User: The target is an HPr domain-containing protein from Robinsoniella, possibly just one domain of it.

Target sequence: MKRFTCTFSSVEDILAFVDRAEKCDYNIDVKYDHVLVDGKSIMGLVSLGIEKTVEIICYSDLAVAETLVPGAIAA

Starting antibody Fv, with each chain numbered sequentially (H: heavy, L: light, target residues unprefixed): VH: QVQLQESGPGLVKPSETLSLTCTVSGFSGSLLFISWIRQPPGKGLEWIGYIVTAGLAKFHSPLKSRVTISVDTSKNQFSLKLSSVTAADTAVYYCAKVGEEYDPRIGLYRVFDYWGQGTLVTVSS VL: DIQMTQSPSSLSASVGDRVTITCRASENIRKLLAWYQQKQGKAPKLLLYAASRLQDGVPSRFSGSGSGTDYTLTISSLQPEDFATYFCQHARYSPYTFGQGTKLEIK

Predicted starting complex, target first:
């Protein structure tokens, strides 16, 4: 299991994230406050919203933040 | 129940723009996830792209330069525009609701759970 | 892009027959596969999702199986209303491509 944080600055960022998440063989959750959404769910992530720091939870020890958010700087 | 209906002209001249509208009714939520799919006569199904009510869309790469998908959120109306059409664009055009479904073993996946009746667009001089 | 290949392209069978249609993906799709039925002049109808889950309202004579790259739709006892074209479709990642279809004709 790997965890990292990121911020979706736009809905375009959400679509790009989902595009990459769909290709991952492992499950991904996105957490904000008390809410957990599936990281491959366009509807879930759009409902969660933008300009929030979220926790990305990848259910694989092989997960790397840059796979999901290219150019991301780890916090 | 959710119903989808395509509308638009049945005949379009080569080099012009094909323009279709999908109207969604029977839906009470705030977000819709809609795909456009086409089927040339006697041929298989081709996914064109999708849009979410938030106004962002993704397209199949071969069509990307010619396709616009947009939404009028006040009317639950989704539009498809395909520019510079040729006879190869003659097809039945469907809009379909995308459902996001969950299976405990495989996780989240998408299906086209509700389809419009389809509308034939013929590209001819 | 993931390519989906159906086999056979067409087949004829009698009422009561057991019918099997095969779908092969060019890469592992992890059971992210749906089956659709399309009757002449009509829109496709979702039959199965997640490779083996029946959509509500679909008769139990329809079943699906498979994993990895190879998937199968089975009709256990063919009925006259099952005359149609059947499509598989992967949902692994976009573009969500369809198989070329299998036309089922009743003898």
């Amino acid at each position: 299991m790997k965890r990292f944080t990121c911020t979706f600055s736009s809905v375009e960022d959400i679509l790009a994230f989902v595009d990459r998440a769909e290709k991952c063989d492992y499950n991904i959750d996105v957490k904000y406050d008390h809410v957990l959404v599936d990281g491959k769910s366009i509807m879930g992530l759009v409902s969660l919203g933008i300009e929030k720091t979220v926790e990305i939870i990848c259910y694989s020890d092989l997960a790397v933040a840059e796979t999901l958010v290219p150019g991301a700087i780890a916090a | 129940q959710v119903q989808l209906q395509e509308s638009g002209p049945g005949l379009v001249k080569p080099s012009e723009t094909l323009s279709l509208t999908c109207t969604v009714s029977g839906f009470s939520g705030s977000l819709l996830f809609i795909s456009w799919i086409r089927q040339p006569p006697g041929k298989g199904l081709e996914w064109i792209g999708y849009i979410v009510t938030a106004g962002l869309a993704k397209f199949h790469s071969p069509l990307k330069s010619r396709v616009t998908i947009s939404v009028d959120t006040s009317k639950n109306q989704f539009s498809l525009k395909l520019s510079s059409v040729t006879a190869a664009d003659t097809a039945v055009y469907y809009c379909a609701k995308v459902g996001e479904e969950y299976d405990p073993r495989i996780g989240l996946y998408r299906v086209f759970d509700y389809w419009g009746q389809g509308t034939l667009v013929t590209v001819s001089s | 892009d993931i390519q989906m290949t159906q086999s056979p392209s067409s087949l004829s069978a009698s009422v009561g027959d057991r019918v099997t249609i095969t779908c092969r993906a060019s890469e592992n799709i992890r059971k992210l596969l749906a089956w659709y039925q399309q009757k002449q002049g009509k829109a496709p109808k979702l039959l199965l999702y997640a490779a083996s889950r029946l959509q509500d309202g679909v008769p139990s004579r329809f079943s699906g199986s498979g994993s990895g790259t190879d998937y199968t739709l089975t009709i256990s006892s063919l009925q006259p209303e099952d005359f149609a074209t059947y499509f598989c479709q992967h949902a692994r990642y976009s573009p969500y491509t369809f198989g070329q279809g299998t036309k089922l004709e009743i003898k």

All structures and binding effects here are computed rather than measured, so they may be mistaken.

Would H:Leu32→Ile be worth keeping for binding?

Expert: Not especially; predicted binding barely changes. H:Leu32, in CDR-H1, only grazes Met43, and isoleucine makes no lasting contact, so little seems to be at stake. The starting design remains the parent.

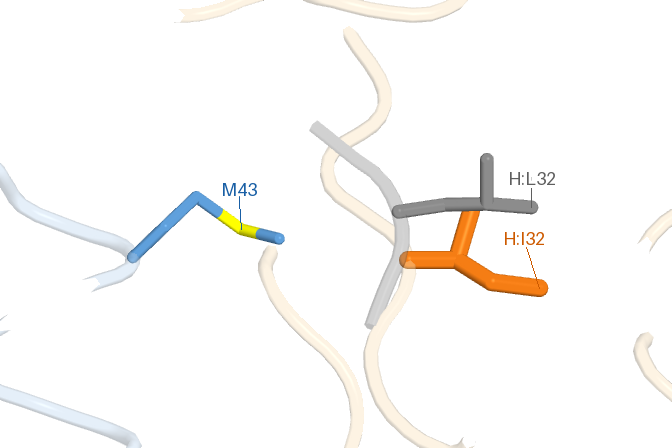
H:Leu32→Ile near Met43, with the old side chain gray, the new one orange and the target blue. Only one of the repeated predictions is pictured each time, with dashes for its possible hydrogen bonds; the description keeps to bonds found in a majority of the models.

User: Assume H:Leu108→Trp is introduced. Is binding predicted to drop?

Expert: Yes, sharply. H:Leu108, in CDR-H3, rests against Asp38, Lys40 and Ser41. With tryptophan the complex cannot be modelled reliably, perhaps because the large, rigid ring does not fit there.

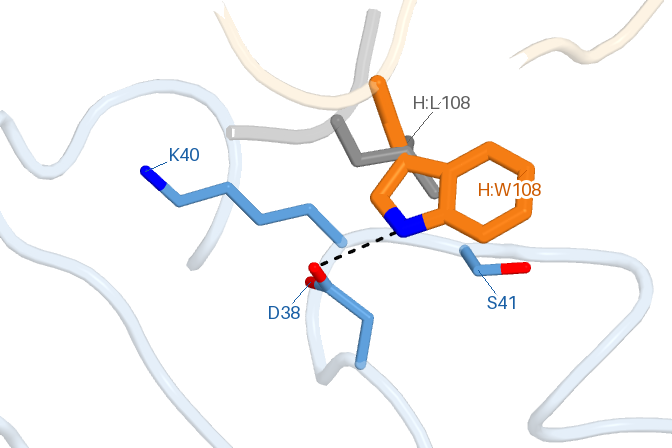
H:Leu108→Trp with Asp38, Lys40 and Ser41.

User: Statement: H:Leu108→Tyr would impair recognition. True?

Expert: True, predicted recognition suffers. Tyrosine keeps Asp38 and Ser41 but loses Lys40. Elsewhere, H:Leu31 leaves Ser47, H:Leu56 leaves Leu15 and H:Lys58 fits less closely against Asp19, suggesting that a ring here unsettles the wider interface.

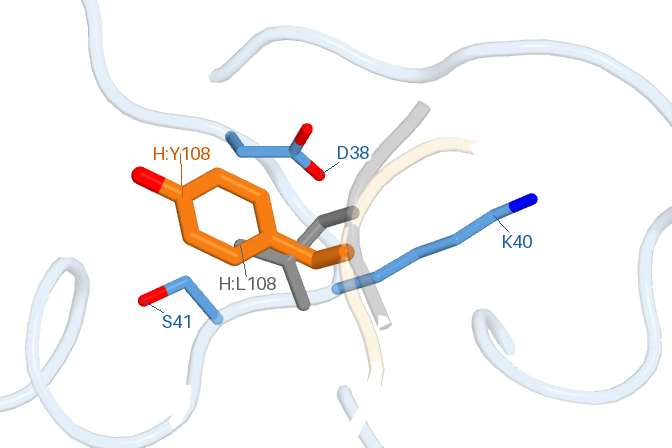
H:Leu108→Tyr with Asp38, Lys40 and Ser41.

User: Can H:Arg110→Asp out-bind the parent?

Expert: No, it is predicted to fall far short. H:Arg110, in CDR-H3, forms a salt bridge with Glu22, hydrogen-bonds to the Lys40 backbone and lies against Ile42. The variant yields no dependable binding arrangement. Aspartate would remove the bridge and probably repel Glu22.

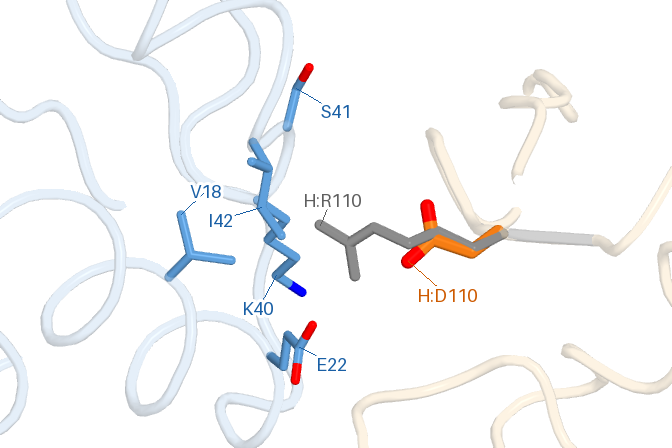
H:Arg110→Asp laid onto the parent's pose, with Glu22, Lys40 and Ile42.

User: Would H:Gly107→Gln/H:Leu108→Tyr be worth adopting?

Expert: No, predicted binding declines. Glycine makes no stable contact, whereas glutamine hydrogen-bonds to Asn27 and Lys40. Tyrosine retains leucine's partners this time, but L:Ser94 loses its backbone hydrogen bond to Glu22. The new bonds apparently cannot offset the tyrosine, which also does poorly alone.

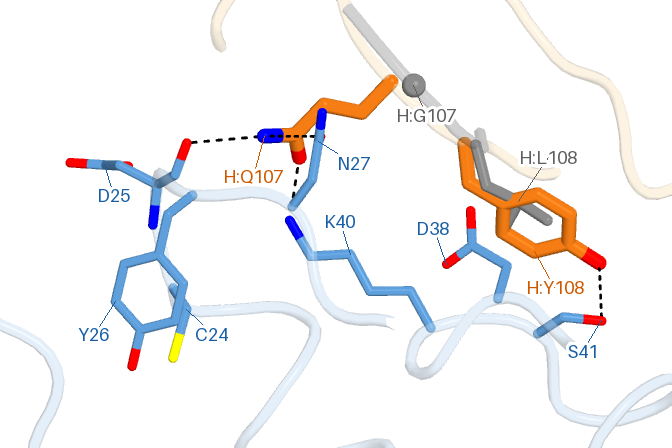
H:Gly107→Gln/H:Leu108→Tyr with Asn27, Asp38, Lys40 and Ser41.

User: Suppose we make H:Arg110→Lys. Is binding predicted to drop?

Expert: No, it is predicted to stay level. Lysine keeps the Glu22 salt bridge while giving up Lys40 and Ile42, and L:Ser94 trades its Glu22 bond for one to Asp19. The positive charge appears to be arginine's main contribution.

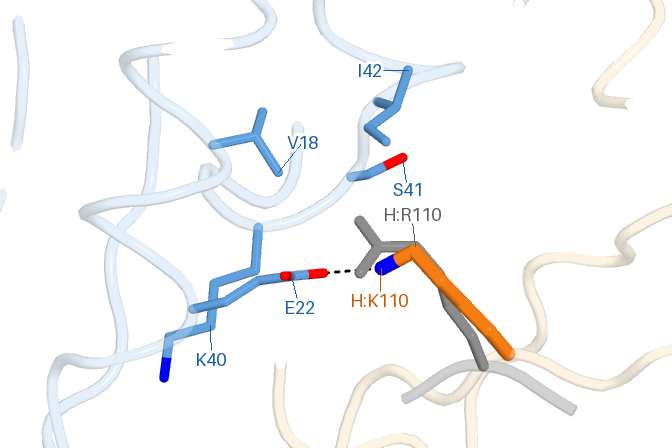
H:Arg110→Lys with Glu22, Lys40 and Ile42.

User: Statement: H:Tyr50→Thr would impair recognition. True?

Expert: True, according to the prediction. H:Tyr50, in CDR-H2, leans on Ile42, which threonine seems too short to reach. Contacts with Ser47, Asp19 and Asp38 also loosen. Covering this hydrophobic target residue probably helps seat the antibody.

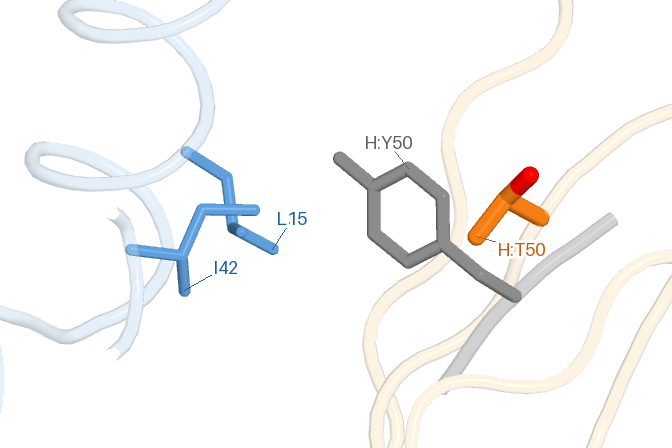
H:Tyr50→Thr with Leu15 and Ile42.

User: Can H:Glu100→Pro out-bind the parent?

Expert: No, its modelled binding falls short. H:Glu100, in CDR-H3, hydrogen-bonds to Ser41 and to the backbone of Ile42 and Met43. Proline's side chain cannot accept hydrogen bonds, and it holds no contact with the target. The antibody shifts, as though it had lost an anchor.

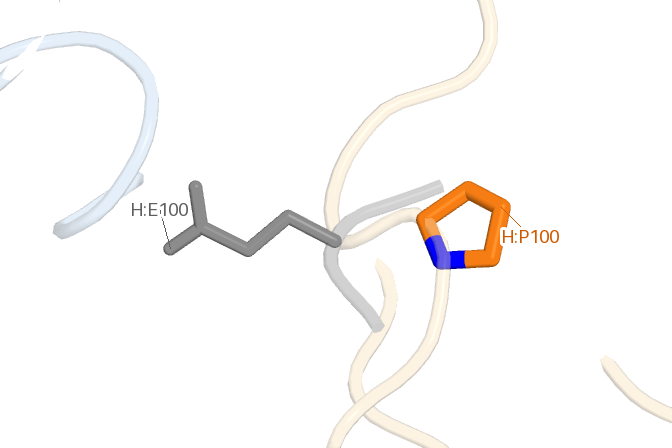
H:Glu100→Pro with the parent laid onto the new pose and no target residue close enough to draw.

User: Is H:Gly107→Asn/L:Tyr93→Asn worth keeping?

Expert: Not especially; predicted binding hardly moves. H:Asn107 adds a hydrogen bond to Asn27, and L:Asn93, in CDR-L3, touches Glu22 and Lys23 as tyrosine does. Other contacts come and go, with H:Tyr102 replacing H:Leu108 at Asp38. The two swaps could each be neutral or could cancel out.

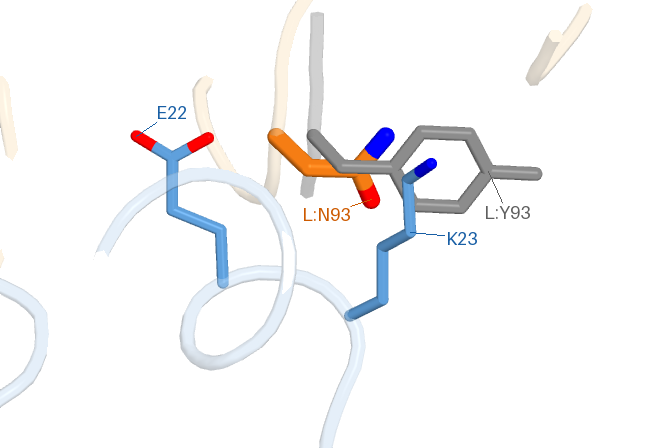
L:Tyr93→Asn with Glu22 and Lys23.

User: Assume H:Leu108→Ile is introduced. Is binding predicted to drop?

Expert: No, it should hold steady. Isoleucine meets Asp38, Lys40 and Ser41 just as leucine does. The site seems to accept a similarly sized aliphatic side chain, wherever it branches.

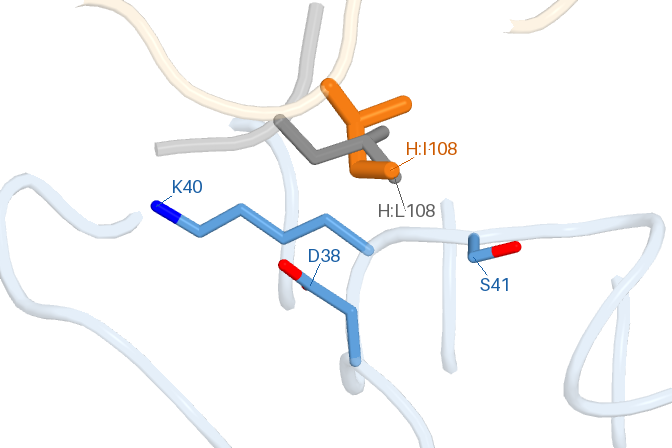
H:Leu108→Ile with Asp38, Lys40 and Ser41.

User: Statement: H:Leu56→Trp/H:Arg110→Phe would impair recognition. True?

Expert: True, the predicted loss is severe, and no credible complex emerges. In the parent, H:Leu56 of CDR-H2 sits against Val11, Glu12 and Leu15. Tryptophan may crowd that helix, while phenylalanine cannot form a salt bridge with Glu22. Either swap or both could be responsible.

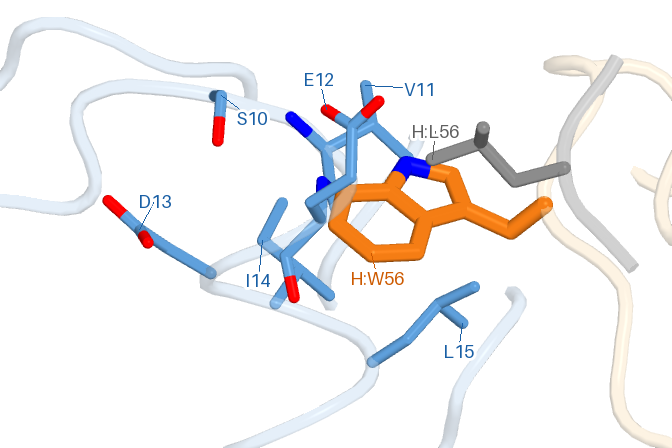
H:Leu56→Trp laid onto the parent's pose, with Val11, Glu12 and Leu15.

User: Can H:Leu31→Arg/H:Arg110→Met out-bind the parent?

Expert: No, it is predicted to bind less well, and in a different orientation. H:Leu31, in CDR-H1, covers Met43, Val46 and Ser47, whereas arginine only brushes Val46. H:Met110 touches Met43, with no bridge to Glu22. Losing that bridge is a plausible cause, but so is putting a charge by a largely hydrophobic patch.

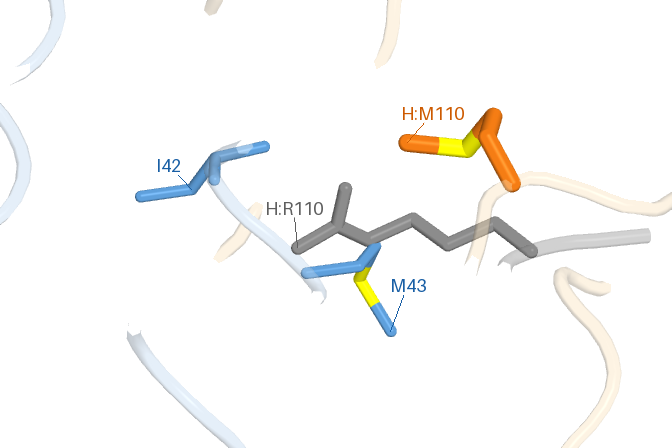
H:Arg110→Met with Ile42 and Met43, the parent laid onto the new pose.

User: Would H:Lys58→Arg be worth adopting?

Expert: Not especially; computed binding is about the same. Arginine keeps this CDR-H2 position's salt bridge to Asp19, adds one to Glu12 and touches Leu15, while H:Leu108 slips off Asp38. Exposed salt bridges often add little, since water competes for the charges, and that may apply to the extra one.

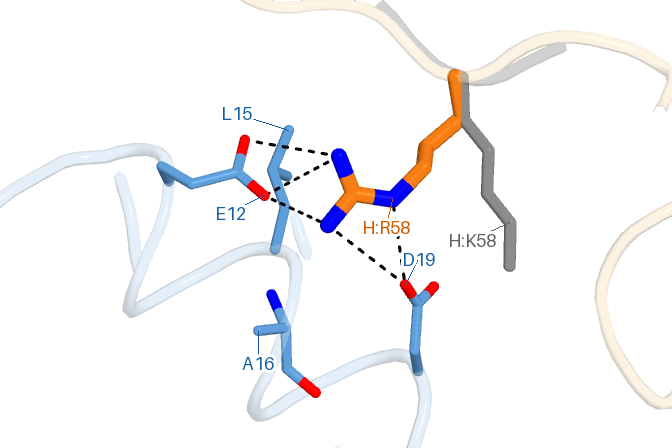
H:Lys58→Arg with Glu12, Leu15 and Asp19.

User: With H:Leu31→Ser, is binding predicted to drop?

Expert: No, it is predicted to stay level. Serine still touches Met43 but gives up Val46 and Ser47, and L:Ser94 loses its bond to Glu22. Those contacts appear dispensable.

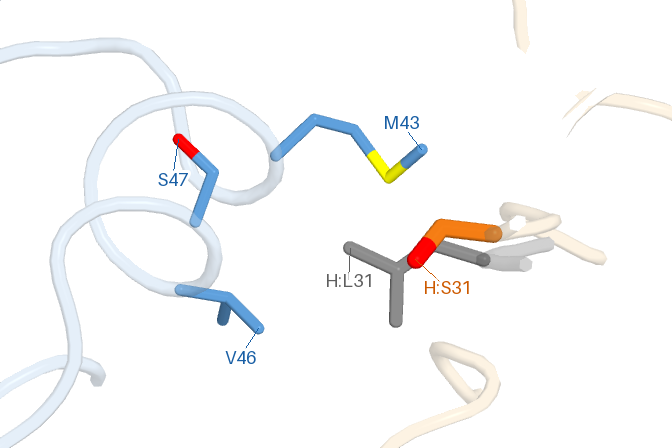
H:Leu31→Ser with Met43, Val46 and Ser47.

User: Statement: H:Tyr50→Phe/H:Val52→Trp would impair recognition. True?

Expert: True, recognition is expected to weaken. Phenylalanine stays on Ile42. H:Val52 only skims Ile42 and Met43, while tryptophan spreads over Val11, Leu15, Ile42 and Val46. However, H:Arg110 loses Ile42, H:Leu108 loses Asp38 and H:Leu31 loses Ser47. The added bulk may displace other loops, though the missing tyrosine hydroxyl could also matter.

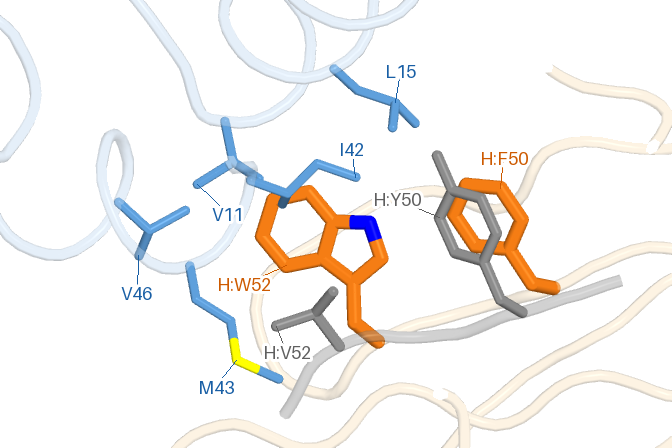
H:Tyr50→Phe/H:Val52→Trp with Val11, Leu15, Ile42, Met43 and Val46.

User: Can H:Leu56→Ala/H:Leu108→Met out-bind the parent?

Expert: Yes, it is predicted to, and it becomes the new parent. Alanine still meets Val11, Glu12 and Leu15, and methionine still meets Asp38, Lys40 and Ser41. H:Ala54 now reaches Val11 and H:Glu100 settles against Ile42, although L:Ser94 lets go of Glu22. A smaller residue may let CDR-H2 approach more closely, and flexible methionine may fit its site better, but neither swap can be credited alone.

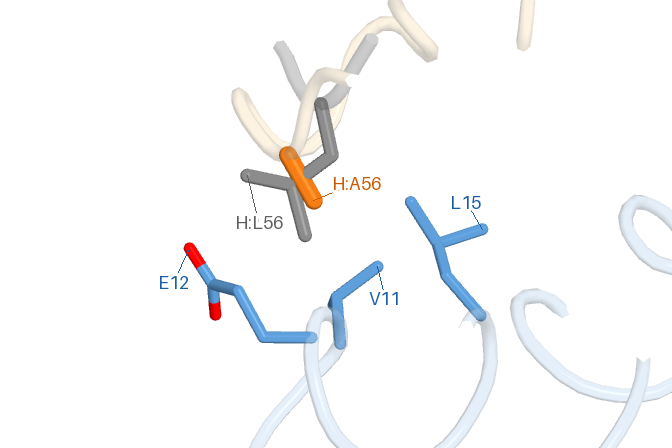
H:Leu56→Ala with Val11, Glu12 and Leu15.

User: Would H:Phe33→Ile be worth keeping?

Expert: Yes, predicted binding improves, so it joins the previous two swaps in the parent. Both side chains at this CDR-H1 position touch Ile42 and Met43, so the contacts alone do not explain the gain. Isoleucine may simply match their shape better than a flat ring.

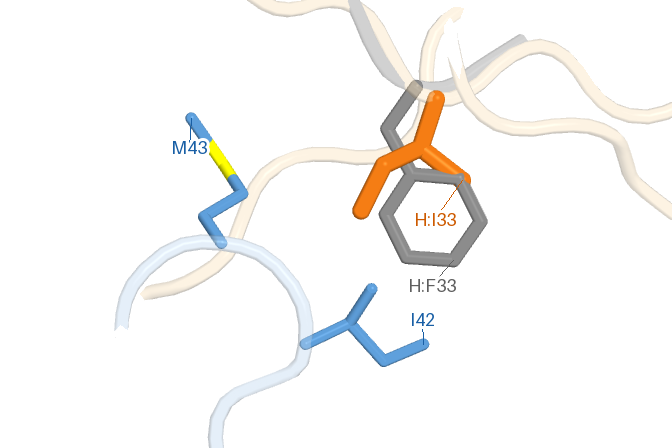
H:Phe33→Ile with Ile42 and Met43.

User: Assume H:Arg110→Ser is introduced. Is binding predicted to drop?

Expert: Yes, it is predicted to drop, and the parent stands. Short, neutral serine loses Glu22, Lys40 and Ile42. Since lysine is tolerated while keeping only Glu22, the salt bridge is probably the loss that matters.

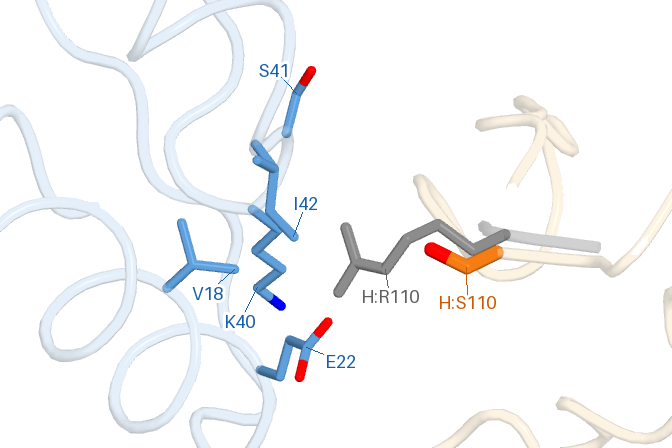
H:Arg110→Ser with Glu22, Lys40 and Ile42.

User: Which design is best overall, and what does this target want from a binder?

Expert: The best carries H:Phe33→Ile/H:Leu56→Ala/H:Leu108→Met. It is predicted to bind far better than the starting design, with moderate confidence in the modelled interface.

Final sequence: VH: QVQLQESGPGLVKPSETLSLTCTVSGFSGSLLIISWIRQPPGKGLEWIGYIVTAGAAKFHSPLKSRVTISVDTSKNQFSLKLSSVTAADTAVYYCAKVGEEYDPRIGMYRVFDYWGQGTLVTVSS VL: DIQMTQSPSSLSASVGDRVTITCRASENIRKLLAWYQQKQGKAPKLLLYAASRLQDGVPSRFSGSGSGTDYTLTISSLQPEDFATYFCQHARYSPYTFGQGTKLEIK

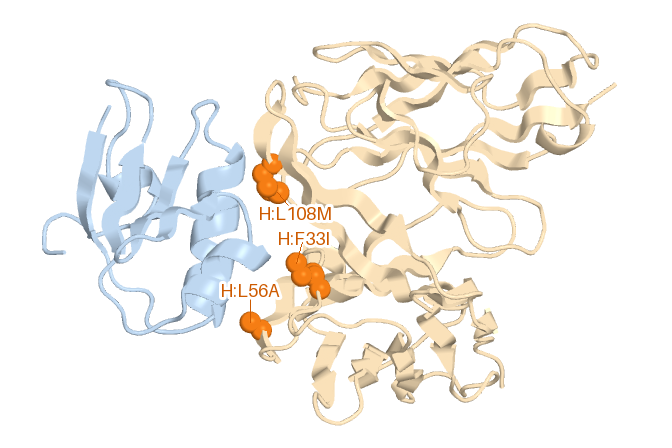
The final complex, with the target pale blue, the antibody pale orange and the changed side chains as orange spheres.

The predictions favor hydrophobic cover for Ile42 and Met43, from isoleucine at H:33 and a ring such as H:Tyr50, with H:Glu100 hydrogen-bonding to Ser41 and the adjoining backbone. They also favor a long, positive side chain at H:110, arginine or lysine, facing Glu22. At H:58, either one pairs with Asp19. In the light chain, L:Arg92 bridges to Asp25 and L:Tyr96 bonds to Glu22, though neither is varied here.

Against Asp38, Lys40 and Ser41, the predictions prefer a non-aromatic hydrophobic residue at H:108. The best design pairs methionine there with a small alanine at H:56, beside Val11, Glu12 and Leu15. H:31 and H:32 tolerate some change.

They argue against rings at H:108, neutral or acidic residues at H:110, threonine at H:50 and proline at H:100. Tryptophan at H:52 or H:56 is suspect too, though each appears only alongside another swap. Extra contacts alone do not ensure better predicted binding; this surface seems to reward a close fit that preserves its polar anchors.